Student: What is the target?

Tutor: It is putidaredoxin, a small bacterial iron-sulfur protein that carries electrons.

Student: These are the sequences I have.

Target: MPSAVFELPDGAELVLDVPDDWSLMEAARRDGLEGIVAECGGGAICGTCHVQVDAAWFGRLDPPGMAEQALLEVVPERCPTSRLSCQVIMTPELDGIRLRVPSAQLEM

Starting antibody Fv, heavy and light chains: VH: QVQLVQSGAEVRKPGASVKVSCKASGDLSRSFAISWVRQAPGQGLEWMGGILLIIDKKNYAQAFQGRVTITANESTSTAYMELSSLRSEDTAIYYCARHESVNLNFDYWGAGTLVTVSS VL: DIQMTQSPSTLSASIGDRVTITCRASEGIGRDLAWYQQKPGKAPKLLIYKARSLQSGAPSRFSGSGSGTDFTLTISSLQPDDFATYYCQQYQYLTLTFGGGTKLEIK

This is the structural model for those sequences.
């Protein structure tokens, strides 16, 4: 089972099992990870699943779509490796991916 | 549950304008984006444009640039699409649809509004 | 605008058949592709998003594959409820575009 390493704002690291074809956000929700919000409406988080991907891993990701890029311009703690975790889909090549959960998410 | 309620059928002459409304049963601010899609009789789906509600950003398909205006009023949970300089080929069913995320797929659809353009 | 070429335009099949429908994008769109089912007189219904992810409530006999420019929708064992028109749609670029549709008819 592939895994992902989430570094929380307090510096703690959580290793989550992420099945292939799941998003990192889905795994975070399943395991109750604080700091990644699952918004109502029965679907994906609207800009509240922001993560900062470790630089060693960022280049291996599919590029963000234009809607994701636009939303990332307004998320708190945006950095050059910022992504929405609902957009990062697990594959065997991403096993061990590392990312940091920001201390704040976009408020709606 | 989210429901999208569209305004009723319209008949217009060529050269006129039409404005179709789409009211969300819940708070429109819970939607990531609203899009407008039309379908002429016997034809496929055609995206006209949409609005990313959280950041108030509008985008229009090239074919409709300059003729379509999309707006939203969050206090009334209603989105609008206005199409000007109508032609007979604009006869179609006009759908509003709600996007829940940056995956701009169409999760929820209105029932459609028939717009007929005839002289 | 990105052109989405869908084939075949019409497909005849029998209940129980394995059915595949293809969609090609004029430029690379990563995995930002969705598939829809539409029945006459009804709004389209989302089946697949992100090229491969099954929408909640969609039957598990539907699956998607592909990335970049070439994508496939597969129905593993056709059921009576599956006779409809299917559309692909890209969302990598903000001028969203649909394929021309594939009408799936009973043989």
């Amino acid at each position: 089972m592939p895994s992902a390493v989430f570094e929380l704002p307090d510096g703690a690291e959580l290793v989550l099992d992420v099945p292939d074809d799941w998003s990192l956000m889905e795994a975070a929700r399943r395991d109750g990870l604080e700091g990644i919000v699952a918004e109502c409406g029965g679907g994906a988080i609207c800009g509240t699943c922001h993560v900062q991907v470790d630089a060693a891993w960022f280049g291996r990701l599919d590029p963000p779509g234009m809607a994701e890029q636009a939303l990332l311009e307004v998320v708190p703690e945006r950095c050059p490796t910022s992504r929405l975790s609902c957009q990062v889909i697990m594959t065997p090549e991403l096993d061990g991916i590392r990312l940091r959960v920001p201390s704040a998410q976009l408020e709606m | 549950q989210v429901q999208l309620v569209q305004s009723g059928a319209e008949v217009r002459k060529p050269g006129a304008s039409v404005k179709v409304s789409c009211k969300a049963s819940g708070d429109l601010s819970r939607s990531f984006a609203i899009s407008w899609v039309r379908q002429a009789p016997g034809q496929g789906l055609e995206w006209m444009g949409g609005i990313l509600l959280i950041i108030d950003k509008k985008n229009y398909a090239q074919a409709f640039q300059g003729r379509v205006t999309i707006t939203a009023n969050e206090s009334t949970s209603t989105a609008y699409m206005e199409l000007s300089s109508l032609r007979s080929e604009d006869t179609a069913i006009y759908y509003c649809a709600r996007h829940e995320s940056v995956n701009l797929n169409f999760d929820y659809w209105g029932a459609g509004t028939l717009v007929t353009v005839s002289s | 605008d990105i052109q989405m070429t869908q084939s075949p335009s019409t497909l005849s099949a029998s209940i129980g058949d394995r059915v595949t429908i293809t969609c090609r994008a004029s430029e690379g769109i990563g995995r930002d592709l969705a598939w829809y089912q539409q029945k006459p007189g009804k709004a389209p219904k989302l089946l697949i998003y992100k090229a491969r992810s099954l929408q909640s409530g969609a039957p598990s006999r539907f699956s998607g594959s592909g990335s970049g420019t070439d994508f496939t929708l597969t129905i593993s064992s056709l059921q009576p409820d599956d006779f409809a028109t299917y559309y692909c749609q890209q969302y990598q670029y903000l001028t969203l575009t649909f394929g021309g549709g594939t009408k799936l008819e009973i043989k």

Where does the antibody sit?

Tutor: It covers the target's helical stretch from Met66 to Val74, along with nearby Cys46, Gln87 and Met108. Numbering runs sequentially along each chain, without an antibody scheme. All structures and outcomes here are a model's predictions, plausible but unverified by measurement.

Student: What does heavy serine 101 to aspartate do, in CDR-H3?

Tutor: It makes a poorer predicted binder. Serine only grazes the target's Ala44 and Cys46, whereas aspartate presses against Cys46, as heavy Val102 now does too. Enclosing a charge without a partner may cost more than that packing returns.

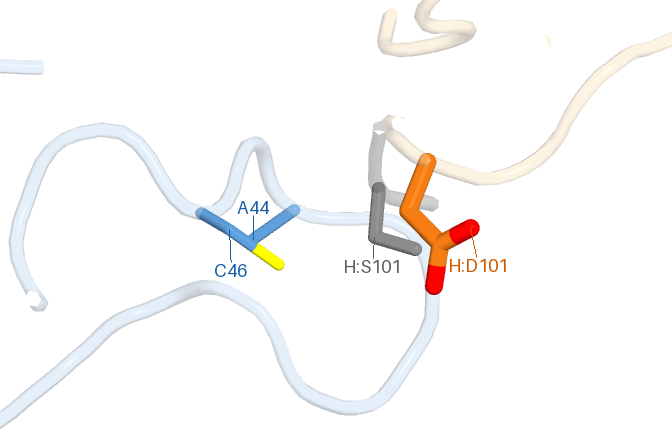
Heavy serine 101 to aspartate beside Ala44 and Cys46, with the old side chain gray, the new one orange and target residues blue. Only one of the repeated predictions is pictured each time, with dashes for its possible hydrogen bonds; the text counts only contacts that most of the models share.

Student: And heavy serine 29 to arginine, in CDR-H1?

Tutor: This candidate is a better predicted binder and becomes the best design so far. Neither residue holds a steady contact with the target, so the contacts leave the gain unexplained.

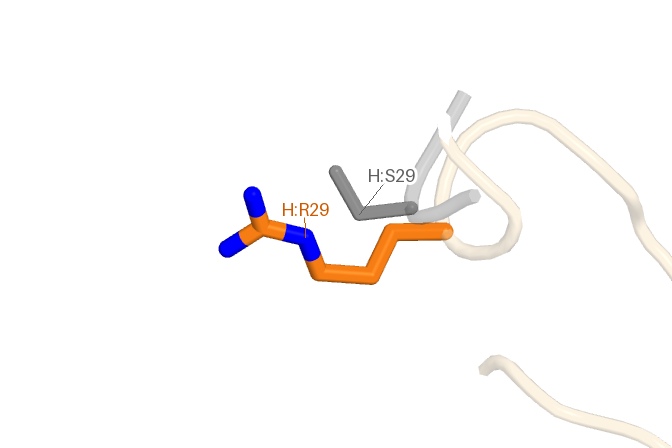
Heavy serine 29 to arginine, with no target residue close enough to draw.

Student: What about light arginine 31 to tyrosine, in CDR-L1?

Tutor: Predicted binding is about the same, so arginine stays. Both side chains merely brush the target's Asp62, which suggests that the positive charge contributes little in this design.

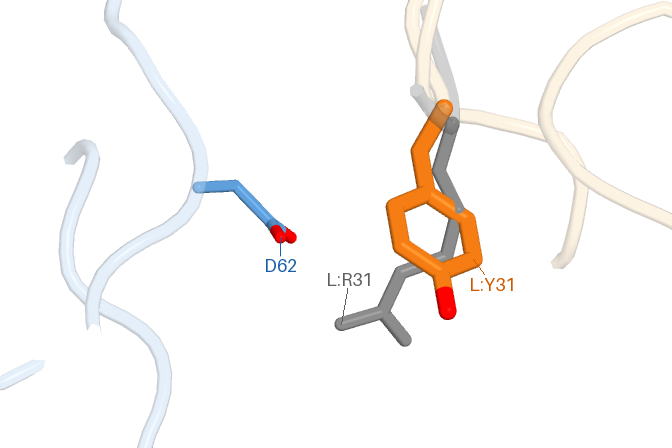
Light arginine 31 to tyrosine near the target's Asp62.

Student: How does heavy asparagine 103 to aspartate fare, in CDR-H3?

Tutor: It is a comparable predicted binder and is not kept. Asparagine only skims the target's Gln87 here, while aspartate forms a hydrogen bond with it. A carboxylate is a good acceptor for a glutamine amide, but the cost of shedding water may cancel the benefit.

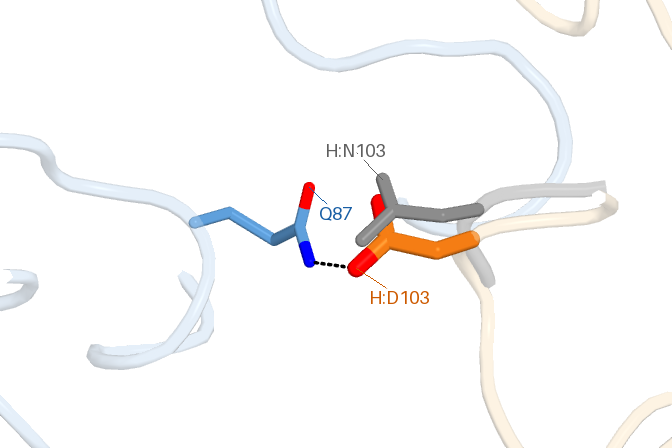
Heavy asparagine 103 to aspartate beside the target's Gln87.

Student: Suppose we combine heavy leucine 52 to tyrosine, light lysine 50 to glutamine and light leucine 94 to threonine?

Tutor: The result is a far poorer predicted binder, with no reliable placement on the target. Beforehand, heavy Leu52 and light Lys50 only graze the target's Ala70 and Gln87 respectively, while light Leu94, in CDR-L3, rests on its Met66 and Ala67. Losing that hydrophobic cover is a plausible cause, though the replacements cannot be separated.

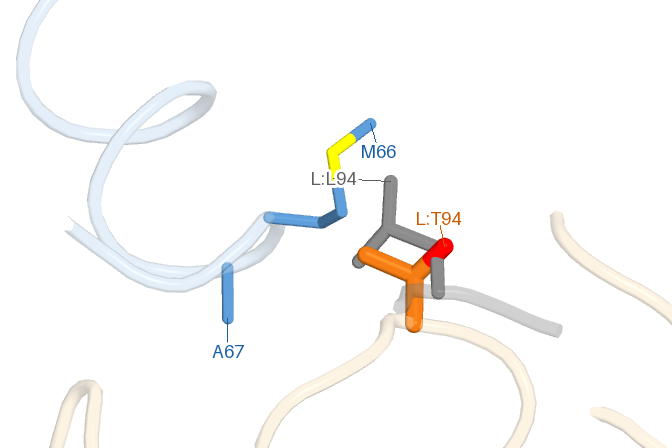
Light leucine 94 to threonine, with the target's Met66 and Ala67.

Student: What happens with heavy valine 102 to isoleucine?

Tutor: That gives a poorer predicted binder. At the tip of CDR-H3, valine nestles among the target's Cys46, Ala67, Glu68, Leu71, Leu84 and Gln87. Isoleucine loses both leucines. Although it is just as nonpolar, its extra carbon probably keeps it from seating as deeply.

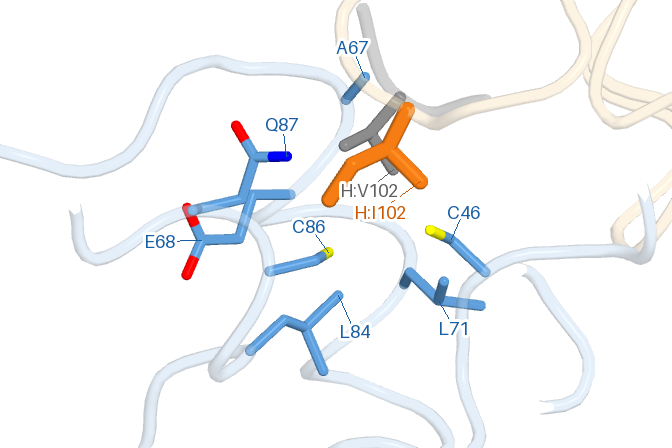
Heavy valine 102 to isoleucine among target residues including Cys46, Leu71, Leu84 and Gln87.

Student: And heavy arginine 29 to phenylalanine, serine 101 to threonine and valine 102 to isoleucine together?

Tutor: They yield a much poorer predicted binder, whose position is too uncertain for contacts to be read. Isoleucine is already unfavorable alone. Enlarging its neighbor beside the target's Cys46 may add crowding, and the earlier gain from heavy Arg29 is given up as well.

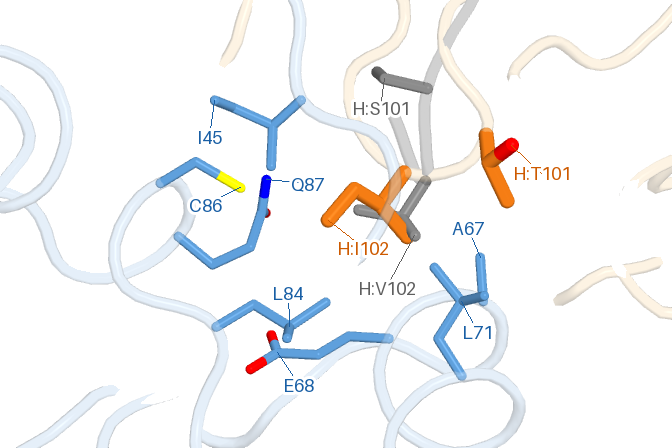
Heavy valine 102 to isoleucine and serine 101 to threonine near the target's Ile45, Leu71, Leu84 and Gln87.

Student: Does heavy lysine 57 to arginine, in CDR-H2, change anything?

Tutor: The candidate is neither a better nor a poorer predicted binder, and lysine remains. Lysine has no lasting target contact, and arginine just reaches the target's Ala70. Meanwhile heavy Ile54 loses its packing on the target's Met108. Swapping one positive residue for another seems to matter little at this edge.

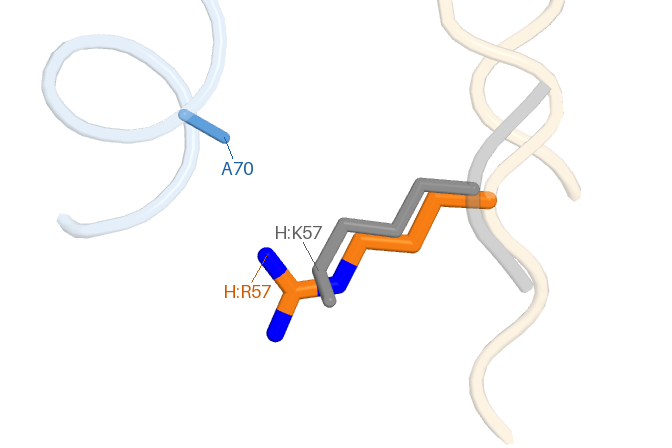
Heavy lysine 57 to arginine near the target's Ala70.

Student: What about light leucine 94 to asparagine?

Tutor: This single replacement makes a far poorer predicted binder, and the model cannot settle on a bound arrangement. Asparagine is close to leucine in size, but its polar amide is ill suited to covering the target's Met66 and Ala67. Leucine's hydrophobic packing therefore looks important for holding the complex together.

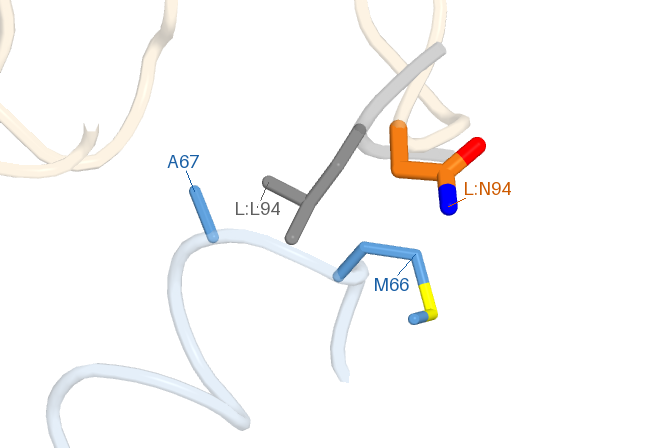
Light leucine 94 to asparagine, with the target's Met66 and Ala67.

Student: How about heavy serine 31 to valine, histidine 99 to serine and asparagine 103 to aspartate?

Tutor: Together they give a better predicted binder, and all are carried forward. Heavy Asp103 again hydrogen-bonds to the target's Gln87, while heavy Phe32 loses contact with its Ala67. Heavy positions 31 and 99 have no steady target contact before or after. Since aspartate alone makes no clear difference, the gain probably needs at least one of the others, perhaps through loop shape.

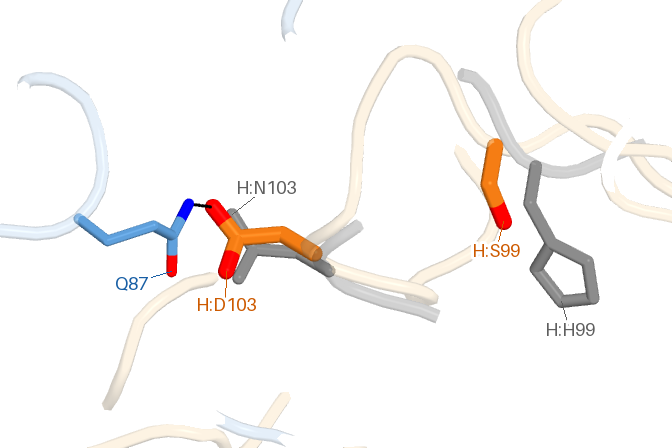
Heavy asparagine 103 to aspartate and histidine 99 to serine, with the target's Gln87.

Student: What comes of heavy isoleucine 54 to tyrosine, heavy serine 101 to aspartate and light lysine 50 to arginine?

Tutor: A poorer predicted binder comes of it, and the antibody shifts on the target. Tyrosine keeps isoleucine's contact with the target's Met108. Arginine trades lysine's hydrogen bond to the target's Gln87 for one to its Asp21 backbone, a salt bridge with Glu26 and packing on Ile89. However, heavy positions 101 and 102 both stop packing on the target's Cys46. The new peripheral contacts may not repay that central disturbance.

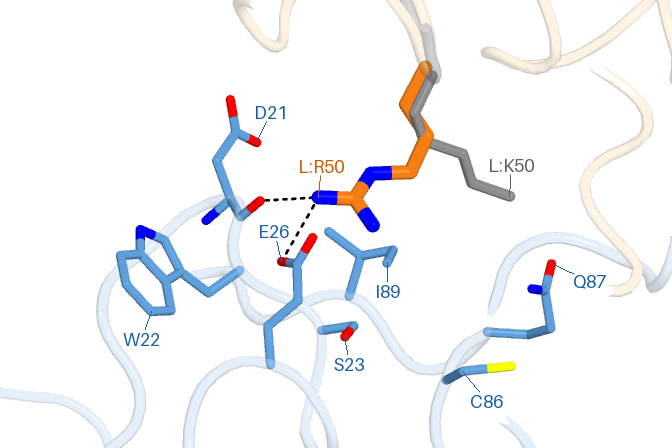
Light lysine 50 to arginine among the target's Asp21, Glu26, Gln87 and Ile89.

Student: Take heavy valine 102 to isoleucine, heavy aspartate 103 to glutamine and light glutamine 92 to leucine. What then?

Tutor: The candidate is a much poorer predicted binder. Heavy Gln103 preserves the hydrogen bond to the target's Gln87, and light Leu92 preserves the backbone bond to its Met66. Isoleucine again misses the target's Leu71 and Leu84, which likely explains part of the drop, though the other replacements may add to it.

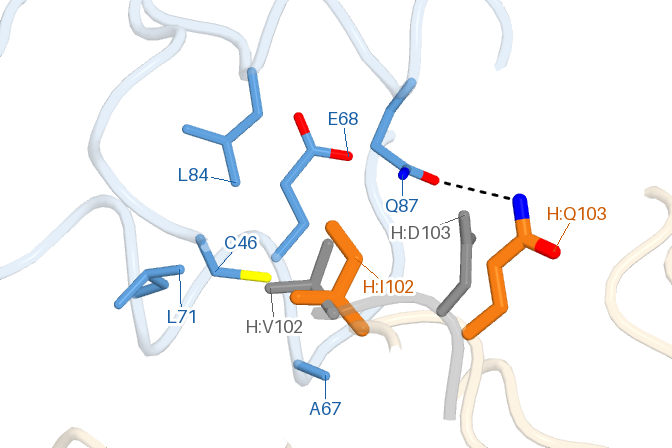
Heavy valine 102 to isoleucine and aspartate 103 to glutamine near the target's Leu71, Leu84 and Gln87.

Student: And heavy arginine 30 to glutamate, heavy valine 102 to asparagine and light leucine 94 to alanine?

Tutor: This too is a far poorer predicted binder. Glutamate loses arginine's hydrogen bond to the target's Cys40 backbone. Asparagine bonds to the target's Cys46 backbone and touches Cys86, but abandons most of valine's pocket. Alanine still touches the target's Met66, though light Tyr93 no longer does. Weakening two hydrophobic anchors at once is a likely cause, but neither is isolated here.

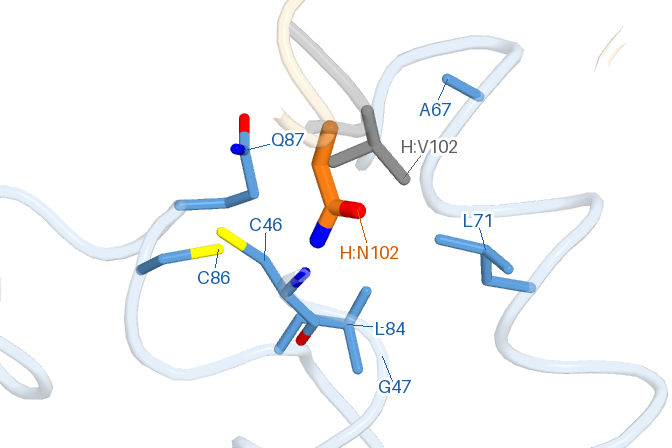
Heavy valine 102 to asparagine among the target's Cys46, Leu71, Leu84 and Cys86.

Student: What about heavy arginine 30 to serine, heavy phenylalanine 32 to leucine and light arginine 52 to lysine?

Tutor: They produce a poorer predicted binder. Serine gives up the hydrogen bond to the target's Cys40 backbone. Leucine keeps phenylalanine's contact with the target's Leu71 and adds Cys46, while lysine only brushes its Asp21. Contacts appear elsewhere too, so the cause is unclear, although the lost bond or aromatic ring could matter.

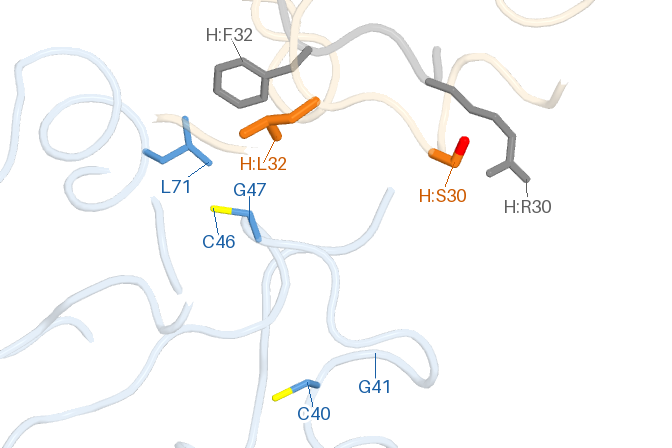
Heavy phenylalanine 32 to leucine and arginine 30 to serine near the target's Cys40, Cys46 and Leu71.

Student: How do heavy isoleucine 55 to leucine, light glycine 30 to asparagine and light aspartate 32 to leucine fare?

Tutor: They make a better predicted binder, now the best design so far. In CDR-H2, heavy Leu55 keeps the target's Ala70 and Leu71 and also reaches Val74, perhaps because leucine branches farther from the backbone. Light Asn30 packs on the target's Pro63, where glycine had no steady contact. Light position 32 still just grazes the target's Gly65, and light Arg31 gains a salt bridge with its Asp62. Broader packing and less negative charge near an acidic surface could both help, but the credit is shared.

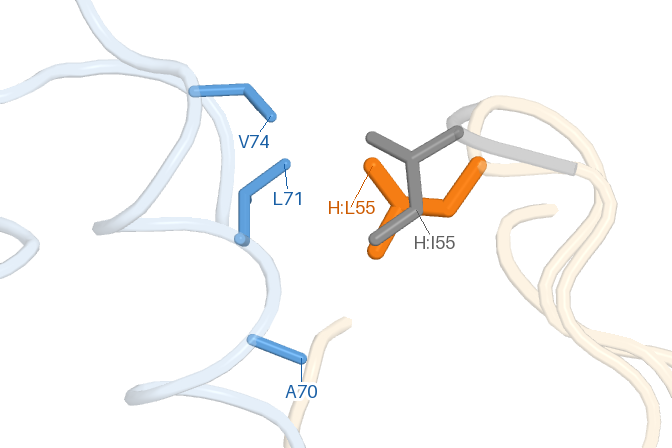
Heavy isoleucine 55 to leucine beside the target's Ala70, Leu71 and Val74.

Student: What follows from heavy phenylalanine 32 to leucine, light lysine 50 to tyrosine and light glutamine 92 to leucine?

Tutor: The combination is a poorer predicted binder. Heavy Leu32 leaves the target's Leu71 for Cys46 and Met108. Light Tyr50 exchanges the Gln87 hydrogen bond for one to the target's Asp62, and packs on its Ile89. Light Leu92 keeps the backbone bond. Light Arg31 switches from the target's Asp62 to Asp21, while light Arg52 loses its salt bridge and light Asn30 its packing. This rearranged network apparently fits less well.

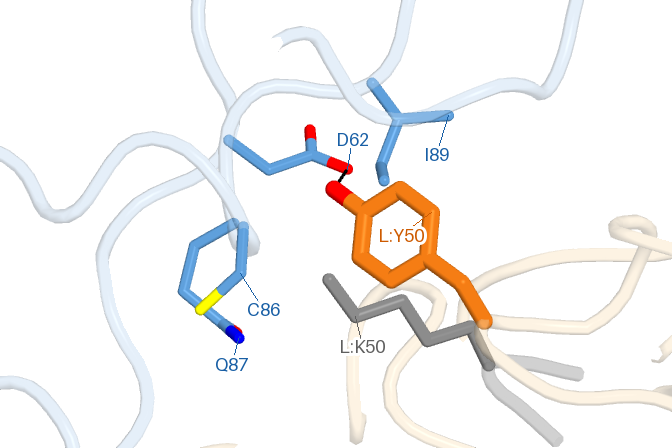
Light lysine 50 to tyrosine near the target's Asp62, Gln87 and Ile89.

Student: And heavy phenylalanine 32 to leucine, heavy glutamate 100 to valine and light glutamine 92 to histidine?

Tutor: Again the outcome is a poorer predicted binder. Leucine loses the target's Leu71, and both it and valine only skim Cys46. Light Arg52 loses its salt bridge to the target's Asp21. Histidine retains the bond to the target's Met66, as backbone atoms make it. Every candidate with heavy Leu32 fares worse, hinting that the ring matters, though that replacement never appears alone.

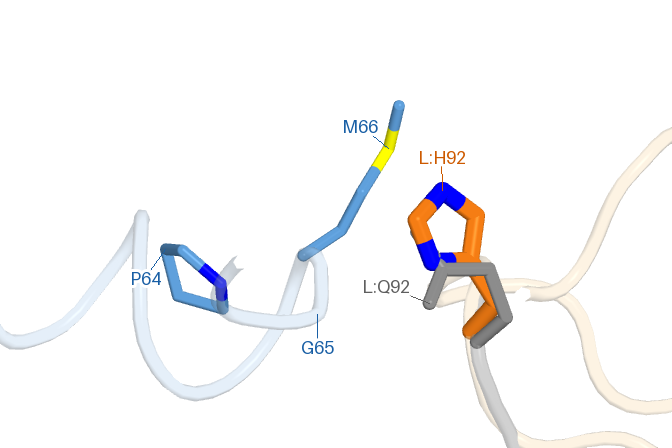
Light glutamine 92 to histidine beside the target's Pro64, Gly65 and Met66.

Student: What does heavy aspartate 103 to tyrosine do?

Tutor: It leaves a poorer predicted binder. The ring lies against the target's Gln87 instead of hydrogen-bonding to it, and light Lys50 moves its own bond to that residue's backbone. A compact polar group seems to suit this spot better than a bulky aromatic one.

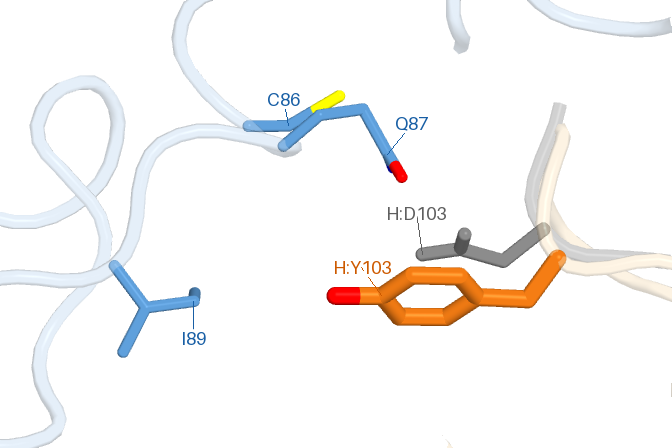
Heavy aspartate 103 to tyrosine near the target's Cys86, Gln87 and Ile89.

Student: Which design is best overall?

Tutor: It is the one carrying heavy Arg29, Val31, Leu55, Ser99 and Asp103 with light Asn30 and Leu32. It is a far better predicted binder than the starting antibody, and its interface is modelled with confidence.

Its sequence is: VH: QVQLVQSGAEVRKPGASVKVSCKASGDLRRVFAISWVRQAPGQGLEWMGGILLILDKKNYAQAFQGRVTITANESTSTAYMELSSLRSEDTAIYYCARSESVDLNFDYWGAGTLVTVSS VL: DIQMTQSPSTLSASIGDRVTITCRASEGINRLLAWYQQKPGKAPKLLIYKARSLQSGAPSRFSGSGSGTDFTLTISSLQPDDFATYYCQQYQYLTLTFGGGTKLEIK

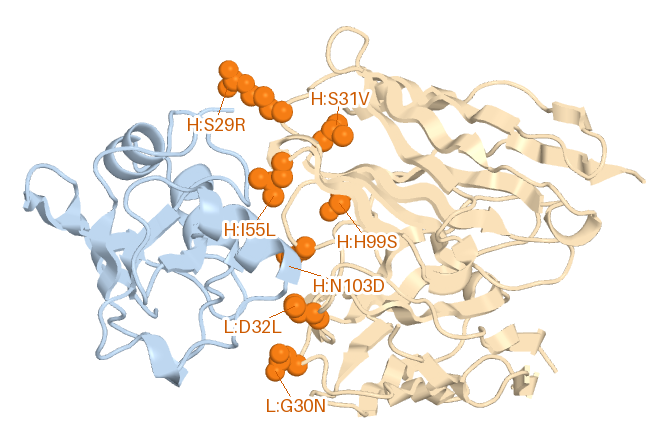
The whole final complex, with the target pale blue, the binder pale orange and side chains that differ from the start as orange spheres.

Student: So what does this target want from a binder?

Tutor: The predictions favor closely fitted hydrophobic anchors: valine at heavy 102 against the target's Leu71 and Leu84, and leucine at light 94 over its Met66 and Ala67. With less direct evidence, they favor heavy Phe32 and Leu55 along the same helix.

Around these, they favor small, uncharged serine at heavy 101, and compact aspartate or asparagine at heavy 103, joining light Lys50 at the target's Gln87. The best design also pairs light Arg31 and Arg52 with the target's Asp62 and Asp21, and retains heavy Arg29, whose benefit is unexplained.

They argue against enlarging heavy 102, making either anchor polar, putting a negative charge at heavy 101 or placing a bulky ring at heavy 103. New contacts at the rim do not appear to make up for a disturbed center.